Mutating a nanobody against a Deferribacterales rhodanese domain

The surface covered by the binder is a patch of a rhodanese domain-containing protein from Deferribacterales, where a short helical stretch early in the chain lies beside the final helix and its tail. Alanine, valine and isoleucine make up much of the patch, with charged residues around its edge. The binder is a 126-residue nanobody, numbered sequentially like the target and not by an antibody scheme. Every structure and effect described here comes from computational prediction, and no binding was measured.

Target sequence: MSCEPGQVLNADGGGRRNSSIISAADFVKLQPETIQVIDIRTKNDFSKDGLKGAVNIFLHDIVNEADKIDKSRPVYVYCANGSKGSIAVMVLRDLGFEVYNIDGGLNAFKEAGII

Starting nanobody: QVQLVESGGGPVEAGGSLRLSCAASGRTPSDFSLAWFRQAPGKEREFLSVLNWGTGSTSIADSVKGRFTMSRDPAKITVYLQMNGLKPEDTAVYYCAANRWSGKKLTTLEEYYADWGQGTQVTVSS

In silico complex, binder last:
């Protein structure tokens, strides 16, 4: 196993610093009015099956549309399976947001039988 | 944001019946669901039934099908668990729980329930 000392590979995408990831089960326990949820998929994907209350901002547009995001509340991003959310986290964090990636994305909710 | 209060538990003889109540208050979204779980001594929490508040649809665990039924009173924002033919193995703490993100499906997985009551004890004697 090739890791830095004191680290193990993580099924969540091998993240050192996993503090910016939240599980779907923990996400559903948050108070909806205290958070913001962003679907970073395409507009077409969002129109088919997005979380209720989410705002759609395609990942490639996230810097240009960041003014739509309230910096005073935590931001939770998701894509289909969670793989692209880490990019959104890095970008939004550089812009000064408190931001988290929902682990497993929309697929985690589908597997749980919620949507 | 959803407060849940269970009541109606207590001692009961085997073969008897009880009706548990769970009153919901606070901020209740139109598409939330309410579930009953139980935890017997030394066992993990077990799903029993769930009701979608908006549609009234229910699902019930196979282990209690035919003996337990779930219903609601919309005027009181209350759900009920009618338990008939009680057995000593039904002895447990019974919990009401709410899922604020419920969609078309009714999840049986306890980790997706954000709001929980404190529980009510049911003790079935032989």
């Amino acid at each position: 196993m090739s890791c830095e000392p004191g680290q193990v590979l993580n099924a969540d995408g091998g993240g050192r610093r996993n503090s910016s990831i939240i599980s779907a089960a923990d996400f559903v326990k948050l108070q909806p009015e205290t958070i913001q949820v962003i679907d970073i998929r395409t507009k077409n994907d969002f129109s088919k099956d997005g979380l209720k209350g989410a705002v759609n901002i395609f990942l490639h547009d996230i810097v240009n549309e960041a003014d739509k995001i309230d910096k005073s509340r935590p931001v939770y991003v998701y894509c289909a399976n969670g793989s692209k959310g880490s990019i959104a986290v890095m970008v939004l964090r550089d812009l000064g947001f408190e931001v988290y990636n929902i682990d497993g994305g929309l697929n985690a909710f589908k597997e749980a039988g919620i949507i | 944001q959803v407060q849940l209060v269970e009541s109606g538990g207590g001692p009961v003889e085997a073969g008897g019946s009880l009706r548990l109540s769970c009153a919901a208050s606070g901020r209740t979204p139109s598409d939330f669901s309410l579930a009953w779980f139980r935890q017997a001594p030394g066992k993990e929490r077990e799903f029993l039934s769930v009701l979608n508040w908006g549609t009234g649809s229910t699902s019930i665990a196979d282990s209690v099908k035919g003996r337990f039924t779930m219903s609601r009173d919309p005027a009181k924002i209350t759900v009920y668990l009618q338990m008939n033919g009680l057995k000593p193995e039904d002895t447990a703490v019974y919990y009401c729980a709410a899922n604020r993100w419920s969609g078309k499906k009714l999840t049986t997985l306890e980790e997706y329930y954000a709001d929980w009551g404190q529980g009510t004890q049911v003790t079935v004697s032989s």

At the outset, CDR1 residues R27 and D31 form salt bridges with target E33 and K52. The other contacts come from CDR3. Its R100 hydrogen-bonds to the backbone of target K29 and L30, W101 lies against target F27, V28 and P32, and Y112 covers target A24, A25, V28, A112 and I114. Each mutant is made from, and compared with, the best design so far, called the incumbent.

After N99I, L106E, E111D and Y113Q, all in CDR3, the predicted affinity is lower. Binder N99 and Y113 have no stable contact, while L106 grazes target G113 and binder E111 grazes target A25 and K29. The mutant cannot be placed with confidence, which these sparse contacts do not explain, and the starting design stays.

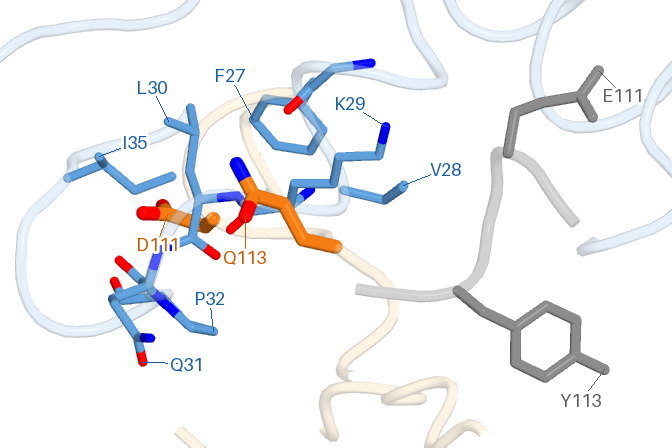
E111D and Y113Q on the earlier pose near target D26 to P32, with old side chains gray, new ones orange and target residues blue. The close-ups each come from a single predicted structure, whose polar contacts are dashed; the text goes by what most predictions agree on, which may be fewer bonds.

The model suggests that R100K with Y112K leaves affinity lower than before. Lysine offers fewer hydrogen-bond donors than R100 presents to the target backbone, and it puts a charge where the Y112 ring covers nonpolar side chains. Either could account for the lack of a reliable pose, and the pair is dropped.

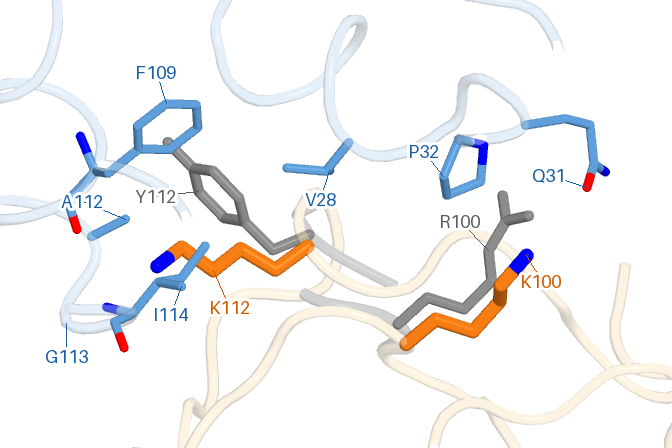
Y112K and R100K on the earlier pose, near target V28, P32, A112 and I114.

Together, T55D, S57R, S102V and L109K make predicted binding stronger. The two CDR2 positions have no lasting contact before or after. In CDR3, V102 gains a light touch on target I114, while K109 only brushes target E111 and A112, where leucine rested on A112. Binder R100 also loses its bond to target K29. Added nonpolar surface at 102 may help, but no mutation is isolated, and all four pass into the new incumbent.

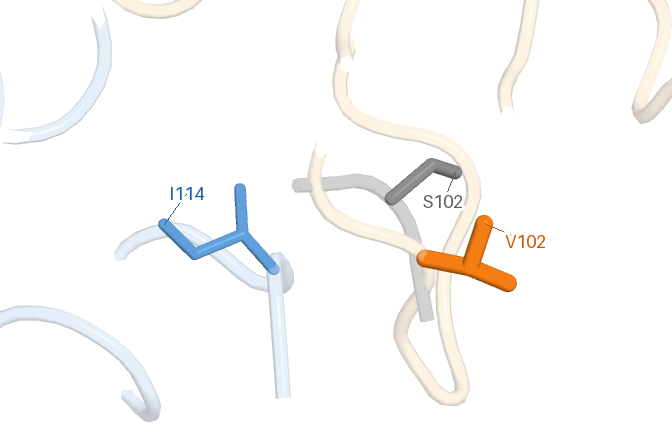
S102V beside target I114.

The thing to know about W101Q is that it greatly strengthens the modelled interaction. In the incumbent, the tryptophan lies against target F27, V28, L51 and I114, whereas glutamine merely skims target K52. The gains appear in its neighbours: R100 bonds to the backbone of target F27, and V102 settles on target V28 and forms a backbone-to-backbone hydrogen bond with target K52. The bulky ring probably kept the loop from seating closely, despite its own contacts. W101Q is carried forward.

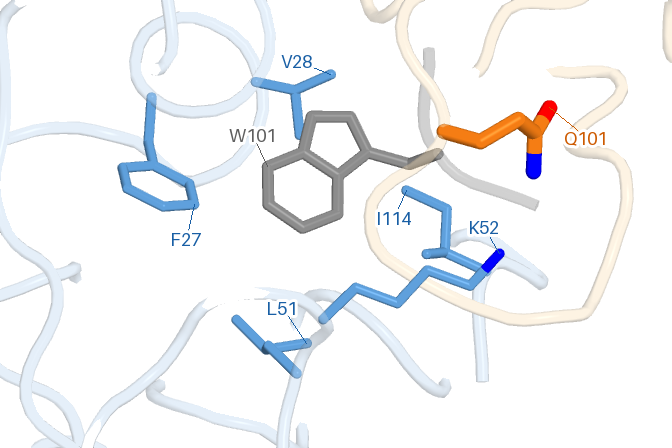
W101Q with target F27, V28, L51, K52 and I114.

Against the target, the mutant with K105Q and E111L is predicted to perform far worse than the incumbent. Binder K105 lies along target G113, I114 and I115 and shares a backbone hydrogen bond with I114. Binder E111 rests on target A25 and bonds through its backbone to target K29. Both mutations remove a charge, and no dependable pose remains, though the blame cannot be divided. Neither is kept.

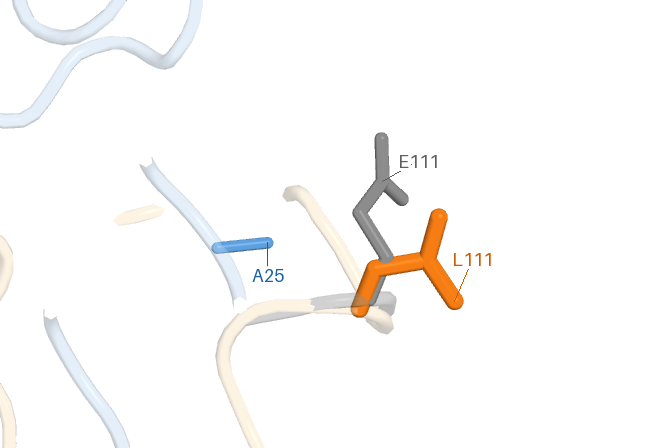
E111L on the earlier pose, beside target A25.

The set G103S, K105H, E111D and Y112D is evaluated next, and the computed verdict is strongly unfavorable. It adds a side chain at a glycine close to target K52, I114 and I115, alters the contacts at binder 105 and 111, and replaces the Y112 ring with a carboxylate. Burying that charge on a nonpolar patch is a plausible cost, but only one of four. The mutant has no trustworthy pose and is discarded.

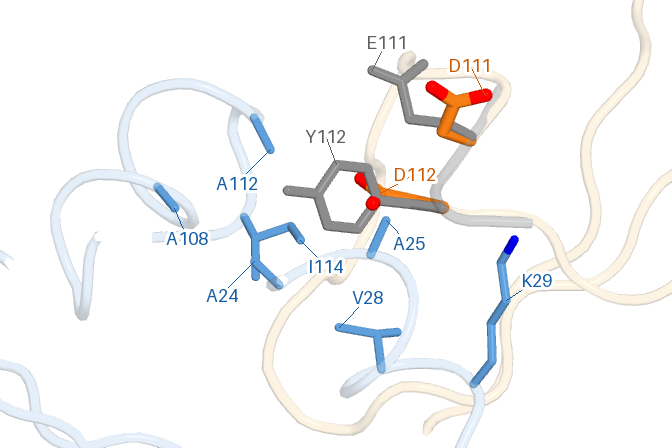
Y112D and E111D on the earlier pose, near target A24, A25, V28, K29, A112 and I114.

After E111W alone, the expected affinity is much lower. The glutamate's contacts with target A25 and K29 give way to no well-defined pose, so this position matters in its own right. An indole may be too large here, and an acidic side chain may suit the nearby lysine. Aspartate and leucine have appeared only alongside other mutations, so size and charge cannot be separated. The glutamate stays.

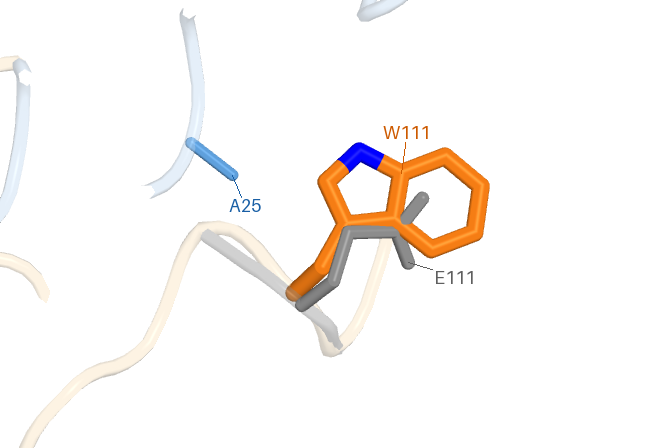
E111W on the earlier pose, beside target A25.

The model suggests that the reversion V102S leaves affinity far lower than before. Valine now sits against target V28 and F109 and bonds to the backbone of target K52, whereas the serine mutant cannot be reliably placed. Serine could make the same backbone bond, so the nonpolar side chain is probably what counts. The starting design accommodates serine, which suggests that the loop relies on valine once W101 is gone. Valine is retained.

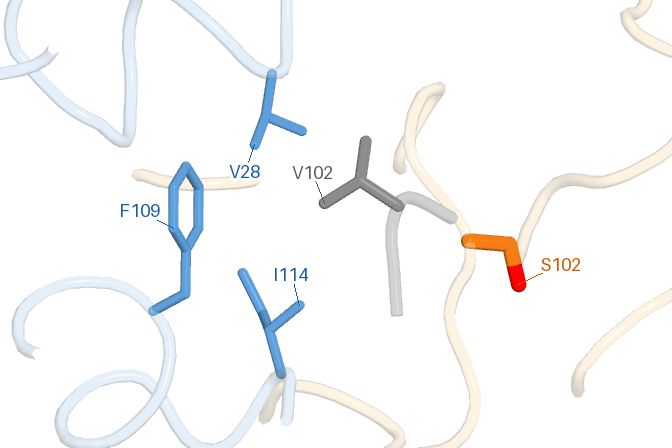
V102S on the earlier pose, near target V28, F109 and I114.

D31E with L106I makes predicted binding weaker. The longer acid in CDR1 keeps the salt bridge to target K52 and adds packing against it, while isoleucine grazes target G113 just as leucine does. The contacts do not explain the loss, and the incumbent stands.

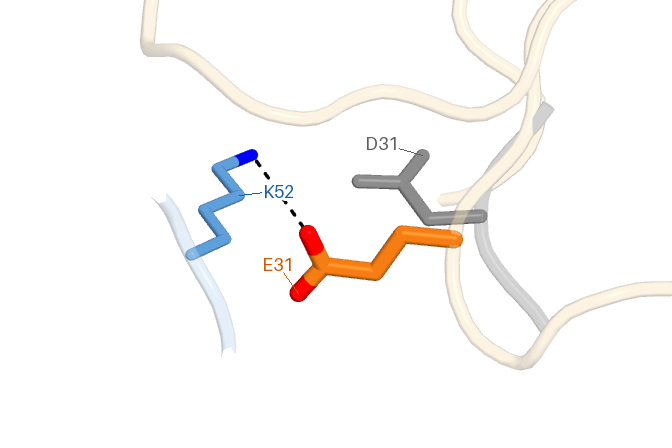
D31E beside target K52.

The thing to know about D31Y, R100W, G103N and Y112V is that together they greatly weaken the computed interaction. Tyrosine cannot form the salt bridge to target K52, and tryptophan cannot reproduce the bonds from R100 to the backbone of target F27, V28 and L30. Asparagine adds bulk at the glycine, and valine offers less surface than Y112. No convincing pose emerges, no single cause can be assigned, and the set is dropped.

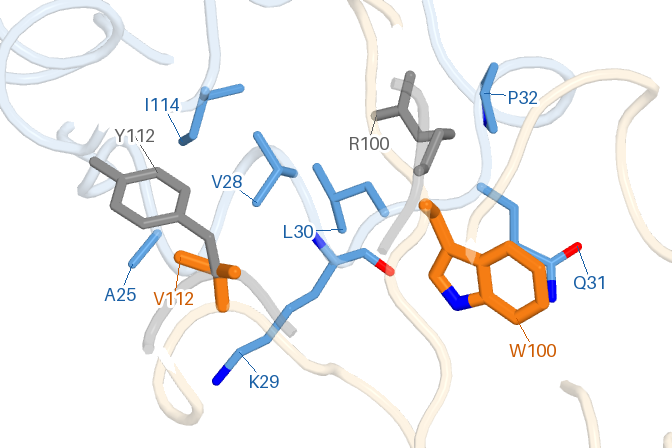
R100W and Y112V with target A25, V28 to P32 and I114.

Against the target, K105E is predicted to perform far worse than the incumbent. Glutamate keeps the backbone bond to target I114 and still lies on I114 and I115, losing only the contact with target G113. So small a structural change points to charge as the likelier cause: the modelled target chain ends at I115, and its terminal carboxylate would favor lysine. This also fits the earlier mutants carrying glutamine or histidine here. K105 stays.

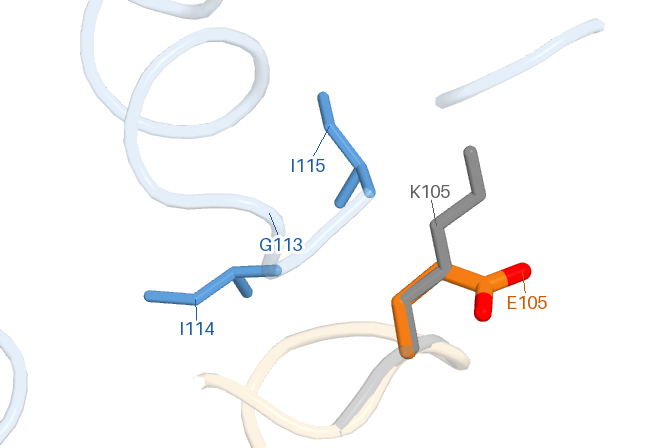
K105E with target G113, I114 and I115.

When G103R and K109Y are evaluated, the predicted effect on binding is strongly unfavorable. The nanobody adopts a different pose. Position 109 leaves target A112, and its tyrosine lies on target L59, I87 and V91, with a backbone bond to target H60. R103 holds no stable contact. Arginine may not fit where glycine did, or tyrosine may prefer the other hydrophobic patch. Neither mutation is adopted.

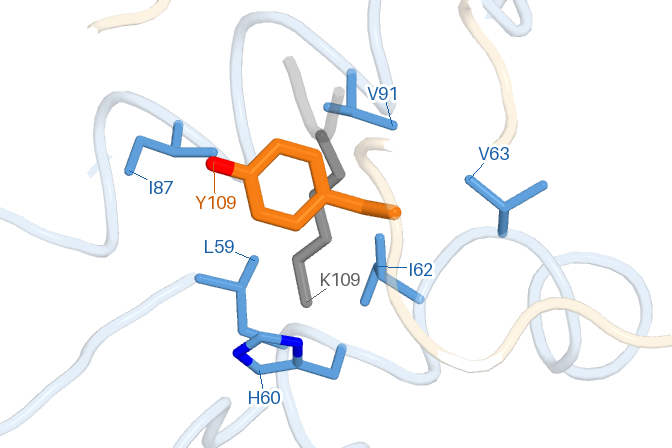
K109Y near target L59, H60, I87 and V91, with the old binder laid onto the new pose.

After Y113F and A114G, at the end of CDR3, the predicted affinity is higher. Phenylalanine brushes target K29 as tyrosine does, and glycine touches that lysine more lightly than alanine. No contact is gained, so any benefit may lie in the conformation of the loop. Both mutations enter the incumbent.

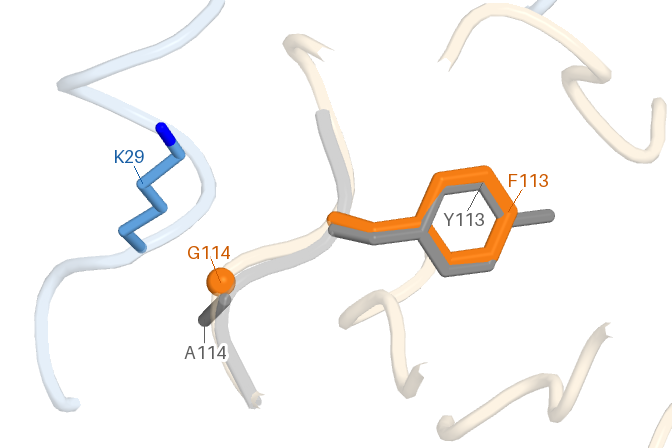
A114G and Y113F beside target K29.

The model suggests that E111L with F113Q leaves affinity far lower than before. The glutamate against target A25 and K29 is again replaced, along with a ring that only skims K29, and no credible pose results. This agrees with the other losses involving binder position 111, although F113Q may contribute. The incumbent is unchanged.

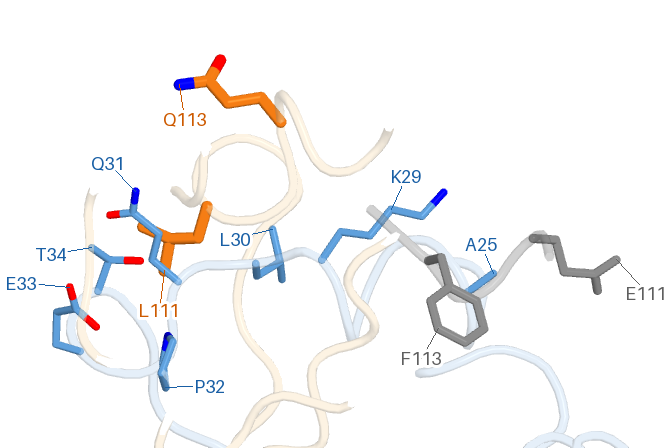
E111L and F113Q on the earlier pose, near target A25 and K29 to T34.

K104P makes predicted binding stronger. The lysine's backbone hydrogen bond to target I114 is replaced by packing of the proline ring on target I115, while neighbouring K105 keeps its own bond to I114. Proline probably suits this nonpolar tail and may also stiffen the loop. The mutation is kept.

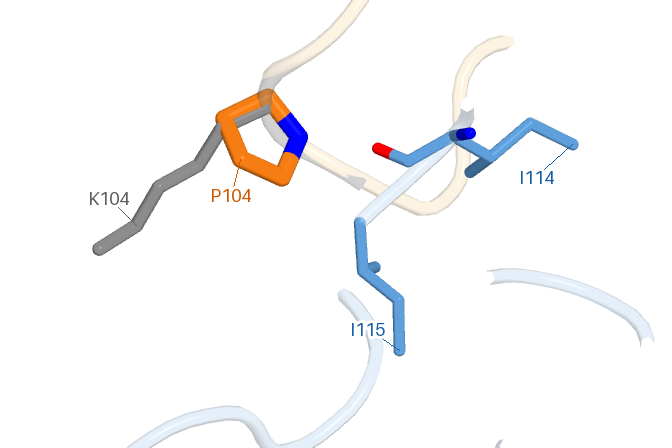
K104P with target I114 and I115.

The best design overall is this K104P mutant, which also carries T55D, S57R, W101Q, S102V, L109K, Y113F and A114G. Its interface is modelled with confidence, and it is predicted to bind far better than the starting nanobody.

Final nanobody: QVQLVESGGGPVEAGGSLRLSCAASGRTPSDFSLAWFRQAPGKEREFLSVLNWGDGRTSIADSVKGRFTMSRDPAKITVYLQMNGLKPEDTAVYYCAANRQVGPKLTTKEEYFGDWGQGTQVTVSS

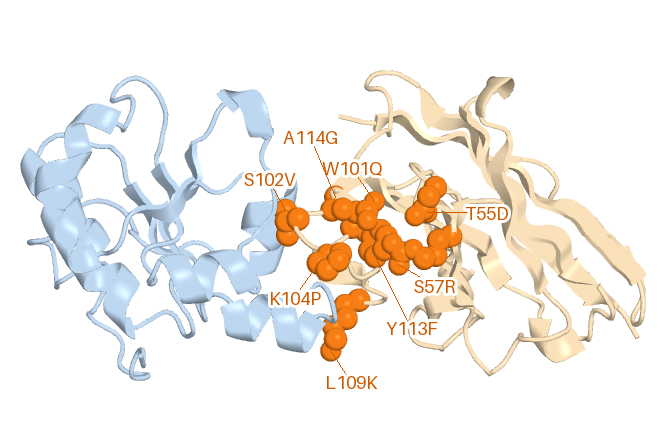
The final complex, with the target pale blue, the binder pale orange and side chains that differ from the start as orange spheres.

The predictions favor a binder that covers this target's nonpolar patch while hydrogen-bonding to the exposed backbone around it. At binder position 102 they favor a compact hydrophobic side chain, seated on target V28, L51 and F109, with glutamine preferred to tryptophan at 101. Along the target's tail, I114 and I115, they favor proline at 104 and lysine at 105, and beside target A25 and K29 they favor glutamate at 111.

Binder R100, bonded to the backbone of target F27, V28 and L30, and binder Y112, spread over target A24, A25, V28, A112 and I114, also carry the interface, though neither is mutated alone. Binder R27, paired with target E33, and T107, bonded to the backbone of target A112, are untested. The clearest things to avoid are tryptophan at 101 or 111, serine at 102 once the loop is reseated, and a negative charge at 105. Replacing binder G103 also accompanies large predicted losses, but only in combination with other mutations.